# Substitutions in a minibinder against a DinB-like protein

The target is a DinB-like domain-containing protein from Flavobacterium sp. LC2016-01.

Target sequence: MHQIIQLTFSYLNKPLMNQYLEKLQQSRDALHEMTDGLSVEQYNYIPEGYQNNIIWNMGHIITVSERILSKNSDFIAPVHNFDTELFGKNKKPEKPLSREDIDLVRNALLQTVSAFQESKGIEESKTMEISAGNQKITVGVLQFVLFHENVHYKTIEKMLQLVKMNK

Starting binder sequence: SADIEGMTDDERDMYRIAMYFAAMSLRVYVAKLKKSGDPEAQKLAEELEKALDALEDELLEAISNRPF

Modelled complex:
Amino acid sequence: MHQIIQLTFSYLNKPLMNQYLEKLQQSRDALHEMTDGLSVEQYNYIPEGYQNNIIWNMGHIITVSERILSKNSDFIAPVHNFDTELFGKNKKPEKPLSREDIDLVRNALLQTVSAFQESKGIEESKTMEISAGNQKITVGVLQFVLFHENVHYKTIEKMLQLVKMNK
Amino acid sequence: SADIEGMTDDERDMYRIAMYFAAMSLRVYVAKLKKSGDPEAQKLAEELEKALDALEDELLEAISNRPF
């Protein structure tokens, strides 16, 4: 019988919330910079051993972070001119994105933090639960957004190495 | 029942994620040590920050390498 474990990692004060937002912006800027100059083919390439590509991970970061913030705060997500349903948790690339769509995703990558800062009234930390199997974890919303960012940031870094080696 | 030797891959990933959040939460403590003005506390904060950076990198590498 598996033990059910409830874990809580939710302490955020205003200075630490500002640090997480600063790290999130730094991550978005770095992803935008490190992917600059890639070809449409490189953005859409699915490396050996992967189920998706660089542009999918960029769109996924935007889509998931903005949904989590909207669900768990007064955040109002920017309107994006691309189909965010392409980047959902259980989605895979089915056709290559065009250069125009890639540029829309790249521009959107830079908008989440400023849109969050323009939202009124995260006066206090918000929390959310994440679970898999029998384990539940209560975390700060910004902690989870940054964790999710870091997972996919690492994935994009690996894909960049593979894409550059194949050219 | 499962023990550590019988733990599934999904259970291992959940404990890695929990450890990652624990590390993130400890950075609150590191920030307080940095702001204390005490040179010994600042030295400890630098050592903890290095250890937390290394731990987080290892955990993210393990999580990112596994197909889901």

All structures here are computed, so every effect on binding is a prediction rather than a measurement.

## Candidate 1: I17L + V28S

In the binder's second helix, Ile17 rests against target Phe147 and Val28 against target Leu16. Would I17L + V28S bind more weakly or more strongly than the reference, the best design so far and for now the starting sequence?

Prediction: Probably neither, and the reference stands. Leu17 keeps the Phe147 contact, while Ser28 trades Leu16 for hydrogen bonds to target Gln19. The polar gain may offset the lost nonpolar contact.

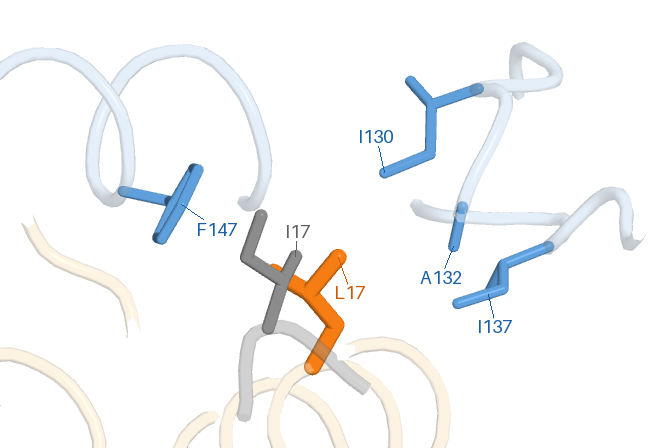
I17L beside target Ile130, Ala132, Ile137 and Phe147, with the old side chain gray, the new one orange and target residues blue. Throughout, dashed lines are the polar contacts of just the one model drawn; a bond that most other predictions lack is treated as absent in the text.

## Candidate 2: Y15W + E61P

Binder Tyr15, in helix 2, grazes target Gln135, and Glu61, in helix 3, forms a salt bridge with target Lys158. Would switching to Y15W + E61P improve the binder?

Prediction: No, it is a lateral change. The binder shifts, bringing Trp15 against target Met1 and Ile4. Pro61 makes no lasting contact, but binder Asp57 takes over the bridge to Lys158, which may compensate.

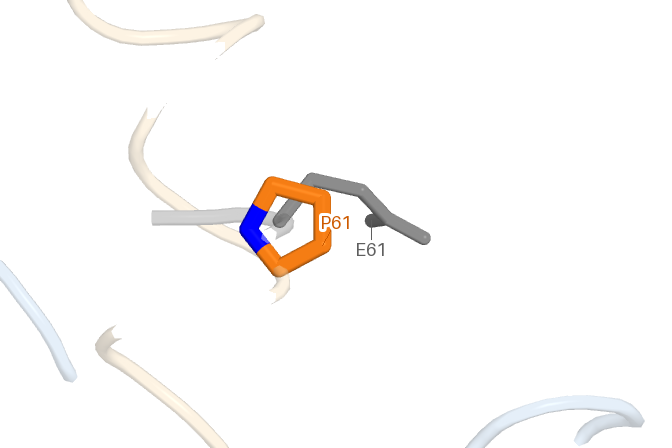
E61P, with the old binder laid onto the new pose and no target residue close enough to draw.

## Candidate 3: F21G + L60D

Binder Phe21, in helix 2, nestles among target Phe9, Ile130, Val139, Gln143, Phe144 and Phe147. Binder Leu60, in helix 3, lies against target Asn150 and Val151. Does F21G + L60D hold the target more firmly?

Prediction: No, far less firmly, and no reliable complex emerges. Glycine would leave a largely hydrophobic pocket empty, while aspartate would put a charge beside a valine. Either could be responsible.

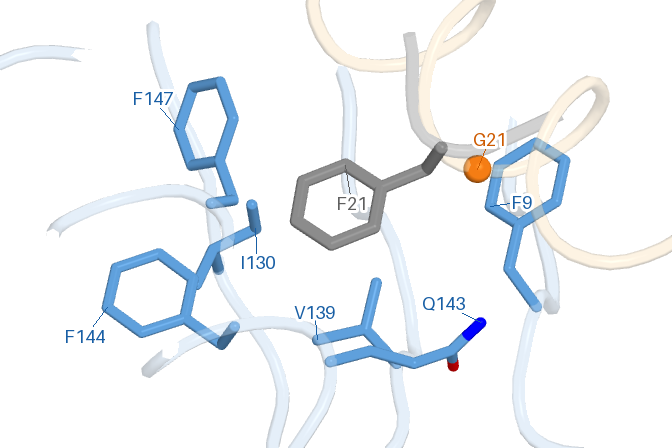
F21G laid onto the earlier design's pose, with target Phe9, Ile130, Val139, Gln143, Phe144 and Phe147.

## Candidate 4: A18L + V28I

Along binder helix 2, Ala18 just brushes target Phe9 and Ile137, and Val28 touches target Leu16. Is binding tighter or looser after A18L + V28I?

Prediction: Neither, really. Leu18 reaches target Ile5, Phe9 and Ile137, and Ile28 meets target Leu16, Gln19 and Tyr20. There seems to be room for larger side chains here, but the extra contact brings no clear advantage.

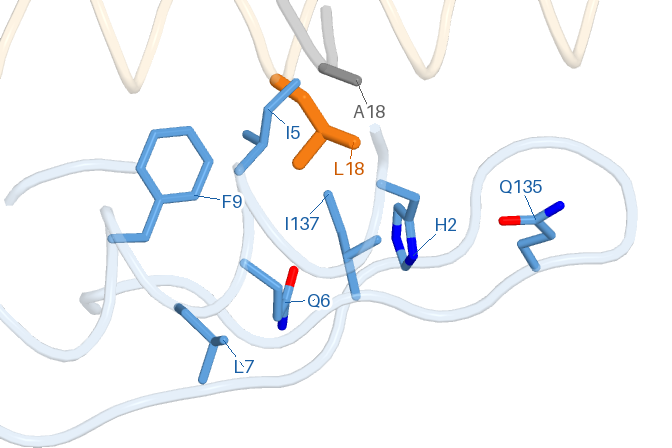
A18L with target residues including Ile5, Phe9 and Ile137.

## Candidate 5: Y20F + N65S

Binder Tyr20, in helix 2, leans on target Phe147 and hydrogen-bonds to Asn150. Binder Asn65, in the tail loop, hydrogen-bonds to target Lys158. How does Y20F + N65S change affinity?

Prediction: It probably lowers it, and the binder's placement becomes uncertain. Phenylalanine lacks tyrosine's hydroxyl, and serine has a shorter reach than asparagine, so either hydrogen bond could be the costly loss.

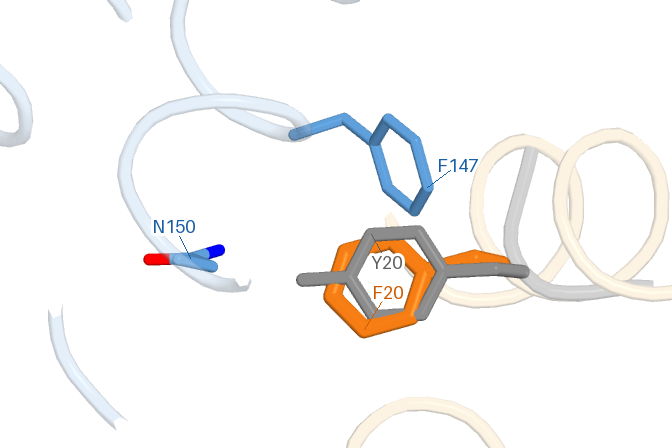
Y20F with target Phe147 and Asn150.

## Candidate 6: F21Y + K32A

Binder Phe21 fills the pocket around target Phe144 and Phe147, while Lys32, farther along helix 2, has no regular target contact. Would F21Y + K32A bind more weakly or more strongly?

Prediction: Much more weakly, most likely, with no dependable pose. An added hydroxyl could crowd the pocket or be buried without a partner, although K32A may also contribute.

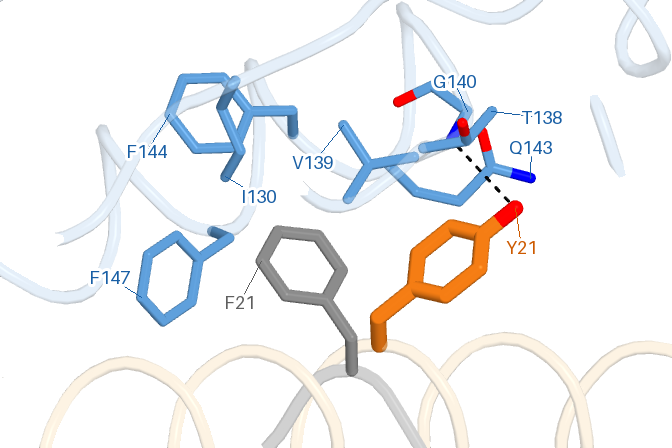
F21Y with target residues including Ile130, Val139, Gln143, Phe144 and Phe147.

## Candidate 7: Y20Q + V28Y

Binder Tyr20 engages target Phe147 and Asn150, and binder Val28 sits against target Leu16. Would adopting Y20Q + V28Y be an improvement?

Prediction: No, it is a major setback, leaving the binding mode unresolved. Glutamine can hydrogen-bond but offers Phe147 no ring. Tyrosine may also be too bulky at position 28, where the smaller serine and isoleucine were accommodated.

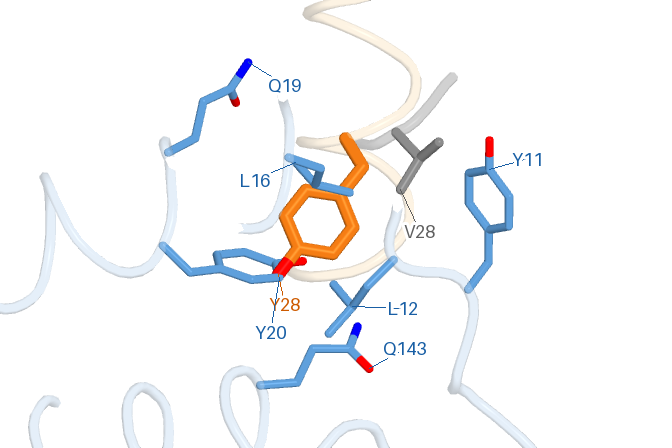
V28Y laid onto the earlier design's pose, with target residues including Leu16, Gln19 and Tyr20.

## Candidate 8: E61D + N65P

Binder Glu61 and Asn65 both engage target Lys158, through a salt bridge and a hydrogen bond respectively. Does E61D + N65P leave the target more firmly bound?

Prediction: No, about as firmly. In a shifted pose, Asp61 keeps the bridge and adds a hydrogen bond to Lys158 involving the backbone. Pro65 settles against target Tyr50 and Thr155, with a backbone hydrogen bond to Tyr50. The shorter acid appears sufficient to reach the lysine.

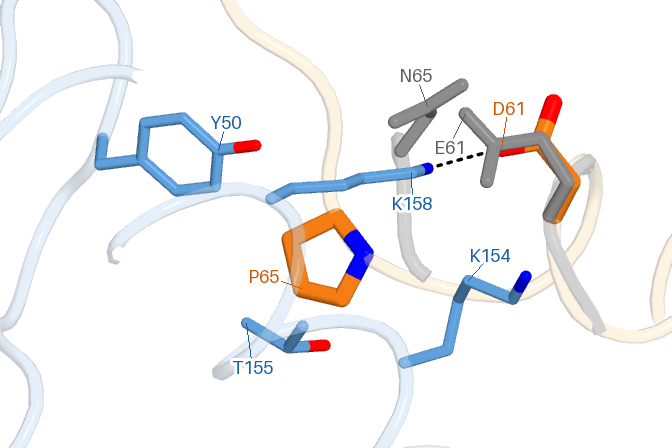
N65P and E61D, with the old binder laid onto the new pose, beside target Tyr50, Lys154, Thr155 and Lys158.

## Candidate 9: K32E + P67R

Neither binder Lys32, in helix 2, nor Pro67, in the tail, makes lasting contact with the target. Is binding tighter or looser after K32E + P67R?

Prediction: Tighter, and this candidate becomes the reference. Glu32 still has no steady partner, Arg67 only skims target Lys89 and Ala132, and binder Leu60 gains contact with target Lys154. These small changes hardly explain the gain, though removing proline might let the tail settle differently.

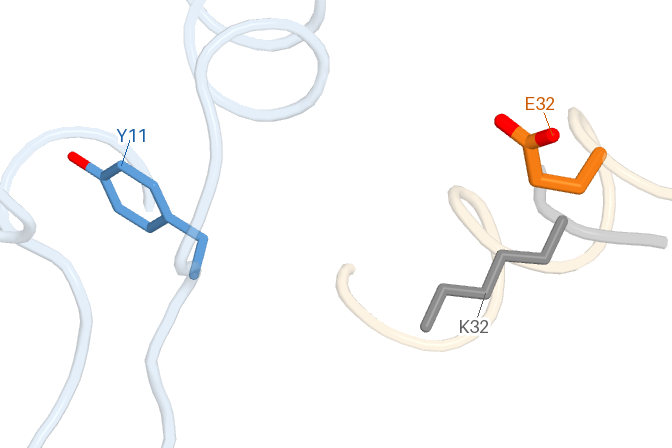
K32E with target Tyr11.

## Candidate 10: E61D + I63F

In the new reference, binder Glu61 lies along target Lys154 and pairs with Lys158. Binder Ile63, just beyond helix 3, touches target Phe147. How does E61D + I63F change affinity?

Prediction: It probably lowers it. Asp61 bridges to both lysines, and Phe63 touches target Val151 as well as Phe147, so the contacts do not account for the decline. The larger ring might fit awkwardly, but its effect is not isolated.

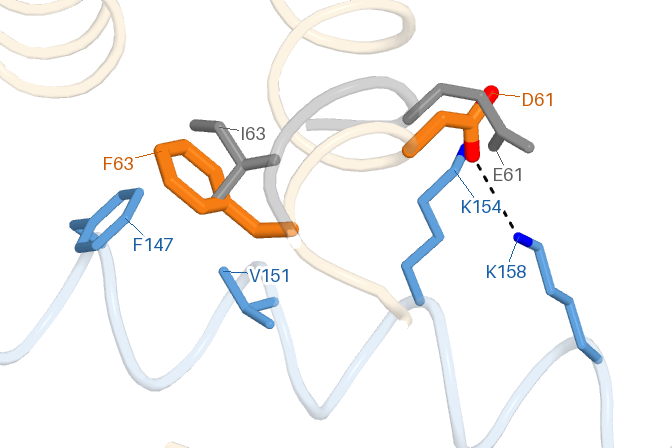
E61D and I63F with target Phe147, Val151, Lys154 and Lys158.

## Candidate 11: F21W + F68W

Binder Phe21 occupies its pocket, which now includes target Ile137. The binder's last residue, Phe68, rests on target Phe144 and Phe147 and makes backbone hydrogen bonds with His60 and His152. Would F21W + F68W bind more weakly or more strongly?

Prediction: Far more weakly, most likely, and no trustworthy pose is found. Both phenylalanines share the same two target rings, so tryptophan at either position may overfill that space.

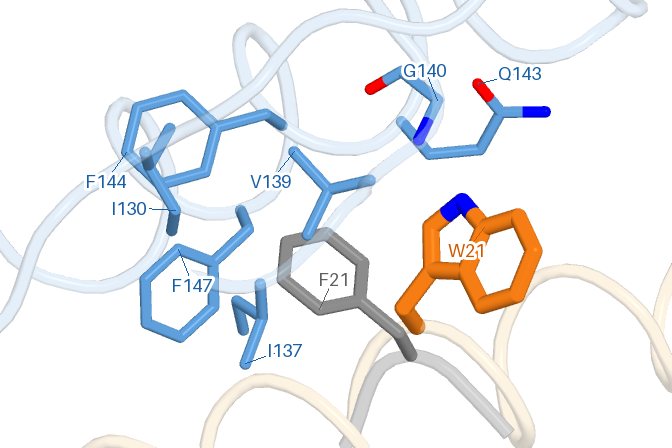
F21W with target residues including Ile130, Ile137, Val139, Phe144 and Phe147.

## Candidate 12: Y29V + N65P

Binder Tyr29, in helix 2, has no consistent target contact, while Asn65 now hydrogen-bonds to target Thr155. Would moving to Y29V + N65P improve the binder?

Prediction: Yes, and both substitutions enter the reference. Val29 makes no steady contact either, and Pro65 only brushes target Val151, His152 and Thr155. Binder Phe21 even loses target Ile137. The contacts offer no explanation, although proline might stiffen the tail helpfully.

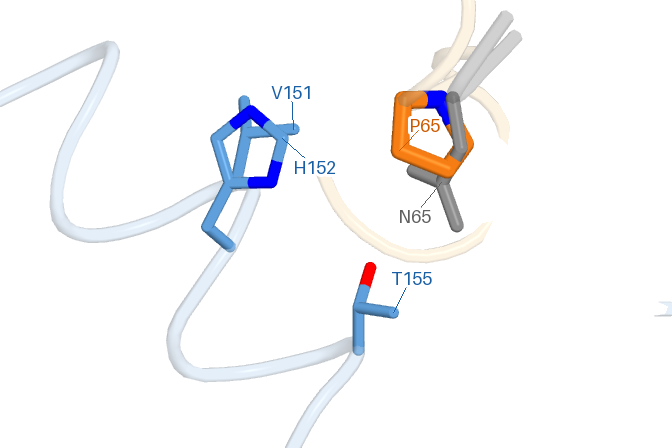
N65P with target Val151, His152 and Thr155.

## Candidate 13: I17V + E61D

Binder Ile17 touches target Ile137 and Phe147, and binder Glu61 forms salt bridges with target Lys154 and Lys158. Does I17V + E61D hold the target more firmly?

Prediction: Yes, more firmly, making this the new reference. Val17 retains both contacts, and binder Phe21 regains Ile137. Asp61 lies against Lys154 and holds Lys158 by a salt bridge and a backbone hydrogen bond. Shorter side chains may allow a closer fit, but E61D also appeared in level and poorer candidates, so its value may depend on context.

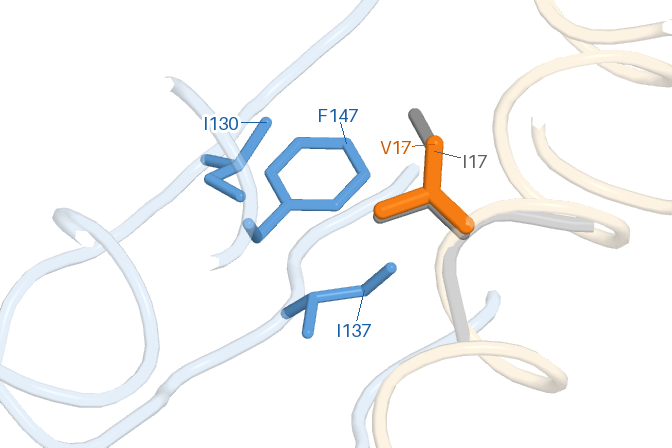
I17V with target Ile130, Ile137 and Phe147.

## Candidate 14: M14I + L33M

Early in helix 2, binder Met14 spreads across target Ile130, Ser131, Ala132, Gln135 and Ile137. Binder Leu33, later in that helix, has no steady target partner. Is binding tighter or looser after M14I + L33M?

Prediction: Looser. Ile14 loses Ile130 and Ser131, Met33 gains no partner, and binder Glu11, Phe21 and Ala22 each lose a contact. Branched isoleucine may lack methionine's flexible reach, though L33M could matter too.

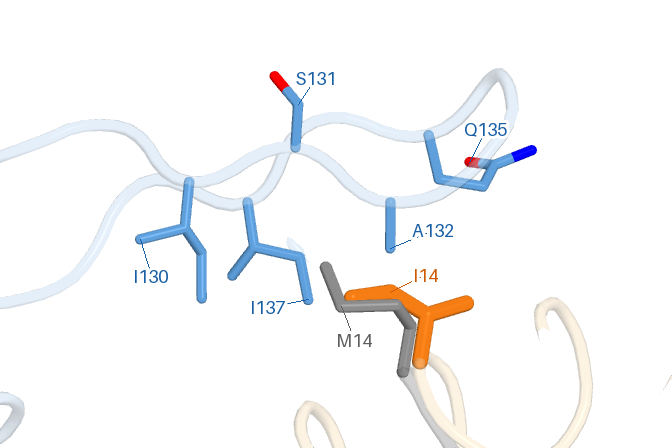
M14I with target Ile130, Ser131, Ala132, Gln135 and Ile137.

## Candidate 15: D13L + E56M

Binder Asp13, in helix 2, and Glu56, in helix 3, both lack regular target contacts. How does D13L + E56M change affinity?

Prediction: It probably leaves it unchanged. Leu13 just grazes target Ala132, Met56 finds no partner, and other contacts come and go. These positions seem too peripheral for hydrophobic side chains to bury much surface.

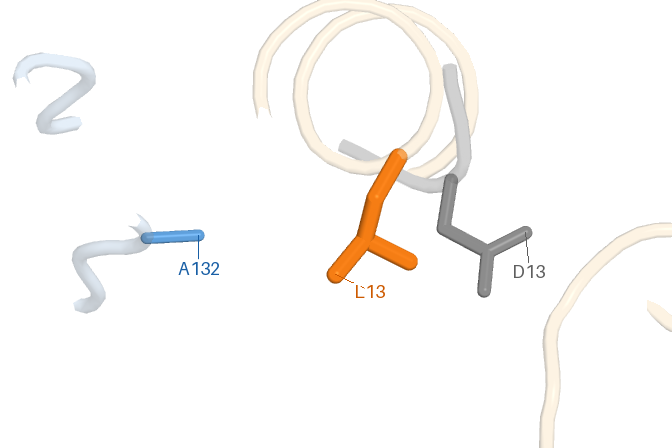
D13L with target Ala132.

## Candidate 16: M14I + A51E

Binder Met14 covers the target strands around Ile130 and Ile137, while Ala51, in helix 3, makes no lasting target contact. Would M14I + A51E bind more weakly or more strongly?

Prediction: More weakly, most likely. Ile14 again misses Ile130 and Ser131, and Glu51 has no steady partner. The same loss in two pairings suggests that methionine's reach matters, although M14I is never tested alone.

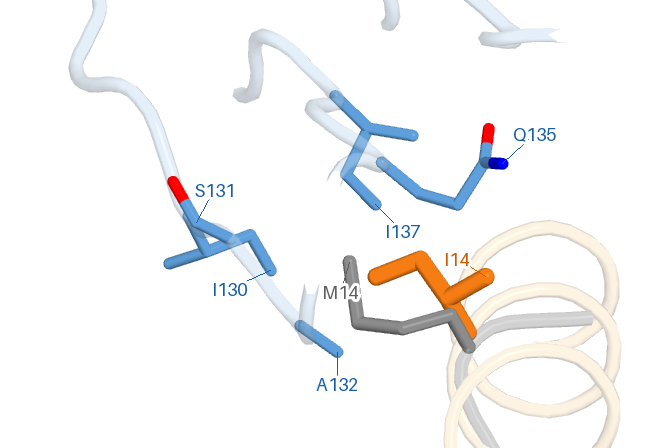
M14I with target Ile130, Ser131, Ala132, Gln135 and Ile137.

## Candidate 17: L26A + L33M

Binder Leu26 and Leu33 both sit in helix 2 without sustained target contact. Would replacing the reference with L26A + L33M be an improvement?

Prediction: No, it is a setback. Neither new residue engages the target, and binder Phe68 loses its backbone hydrogen bond to target His152. The leucines may support the binder's own fold. L33M appears in two poorer candidates, which also cautions against blaming candidate 14 on M14I alone.

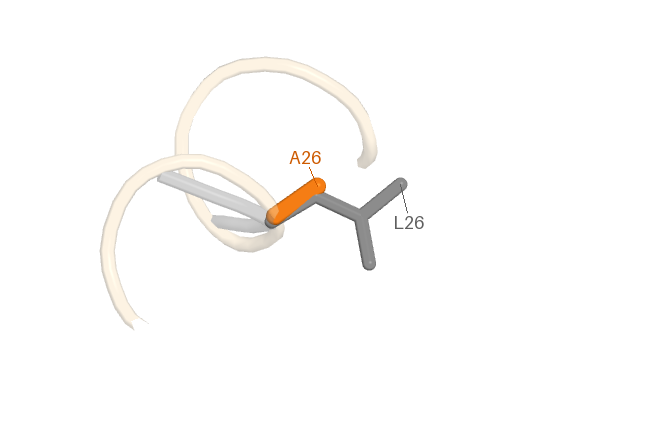
L26A, with no target residue close enough to draw.

## The best design

Candidate 13 is the best overall, carrying I17V + Y29V + K32E + E61D + N65P + P67R. It is predicted to bind far better than the starting design, with a confidently modelled interface.

Final binder sequence: SADIEGMTDDERDMYRVAMYFAAMSLRVVVAELKKSGDPEAQKLAEELEKALDALEDELLDAISPRRF

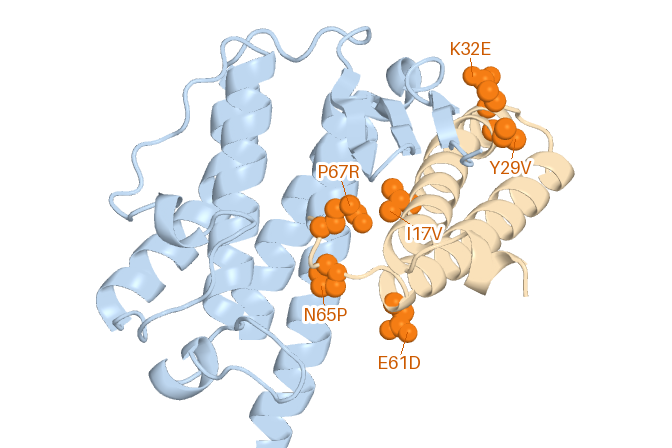
The whole final complex, with the target pale blue, the binder pale orange and side chains that differ from the start as orange spheres.

## What this target wants from a binder

The predictions favor a hydrophobic core centered on target Phe147. Binder Phe21 fills the adjoining pocket, Phe68 meets Phe144 and Phe147 from the tail, and a modest aliphatic residue such as valine suits position 17. Binder Tyr20 supplies both a ring for Phe147 and a hydrogen bond to target Asn150. Long, flexible Met14 covers the strands around target Ile130 and Ile137.

Around that core, the final model places binder Met24 against target Tyr20, Gln143 and Leu146, with Ser25 hydrogen-bonding to Gln143. Binder Leu60 covers target Asn150 and Val151, while the acids Asp57 and Asp61 pair with target Lys154 and Lys158 respectively. Proline and arginine are compatible with tail positions 65 and 67, and position 28 accepts small or medium side chains.

Because substitutions came in pairs, the warnings are inferences. The predictions argue most strongly against replacing binder Phe21, whether with glycine or a larger ring, and also against replacing Tyr20, shortening Met14 or disturbing Leu26 and Leu33. Added bulk or hydrophobicity at the edges brings no expected gain simply by making more contact.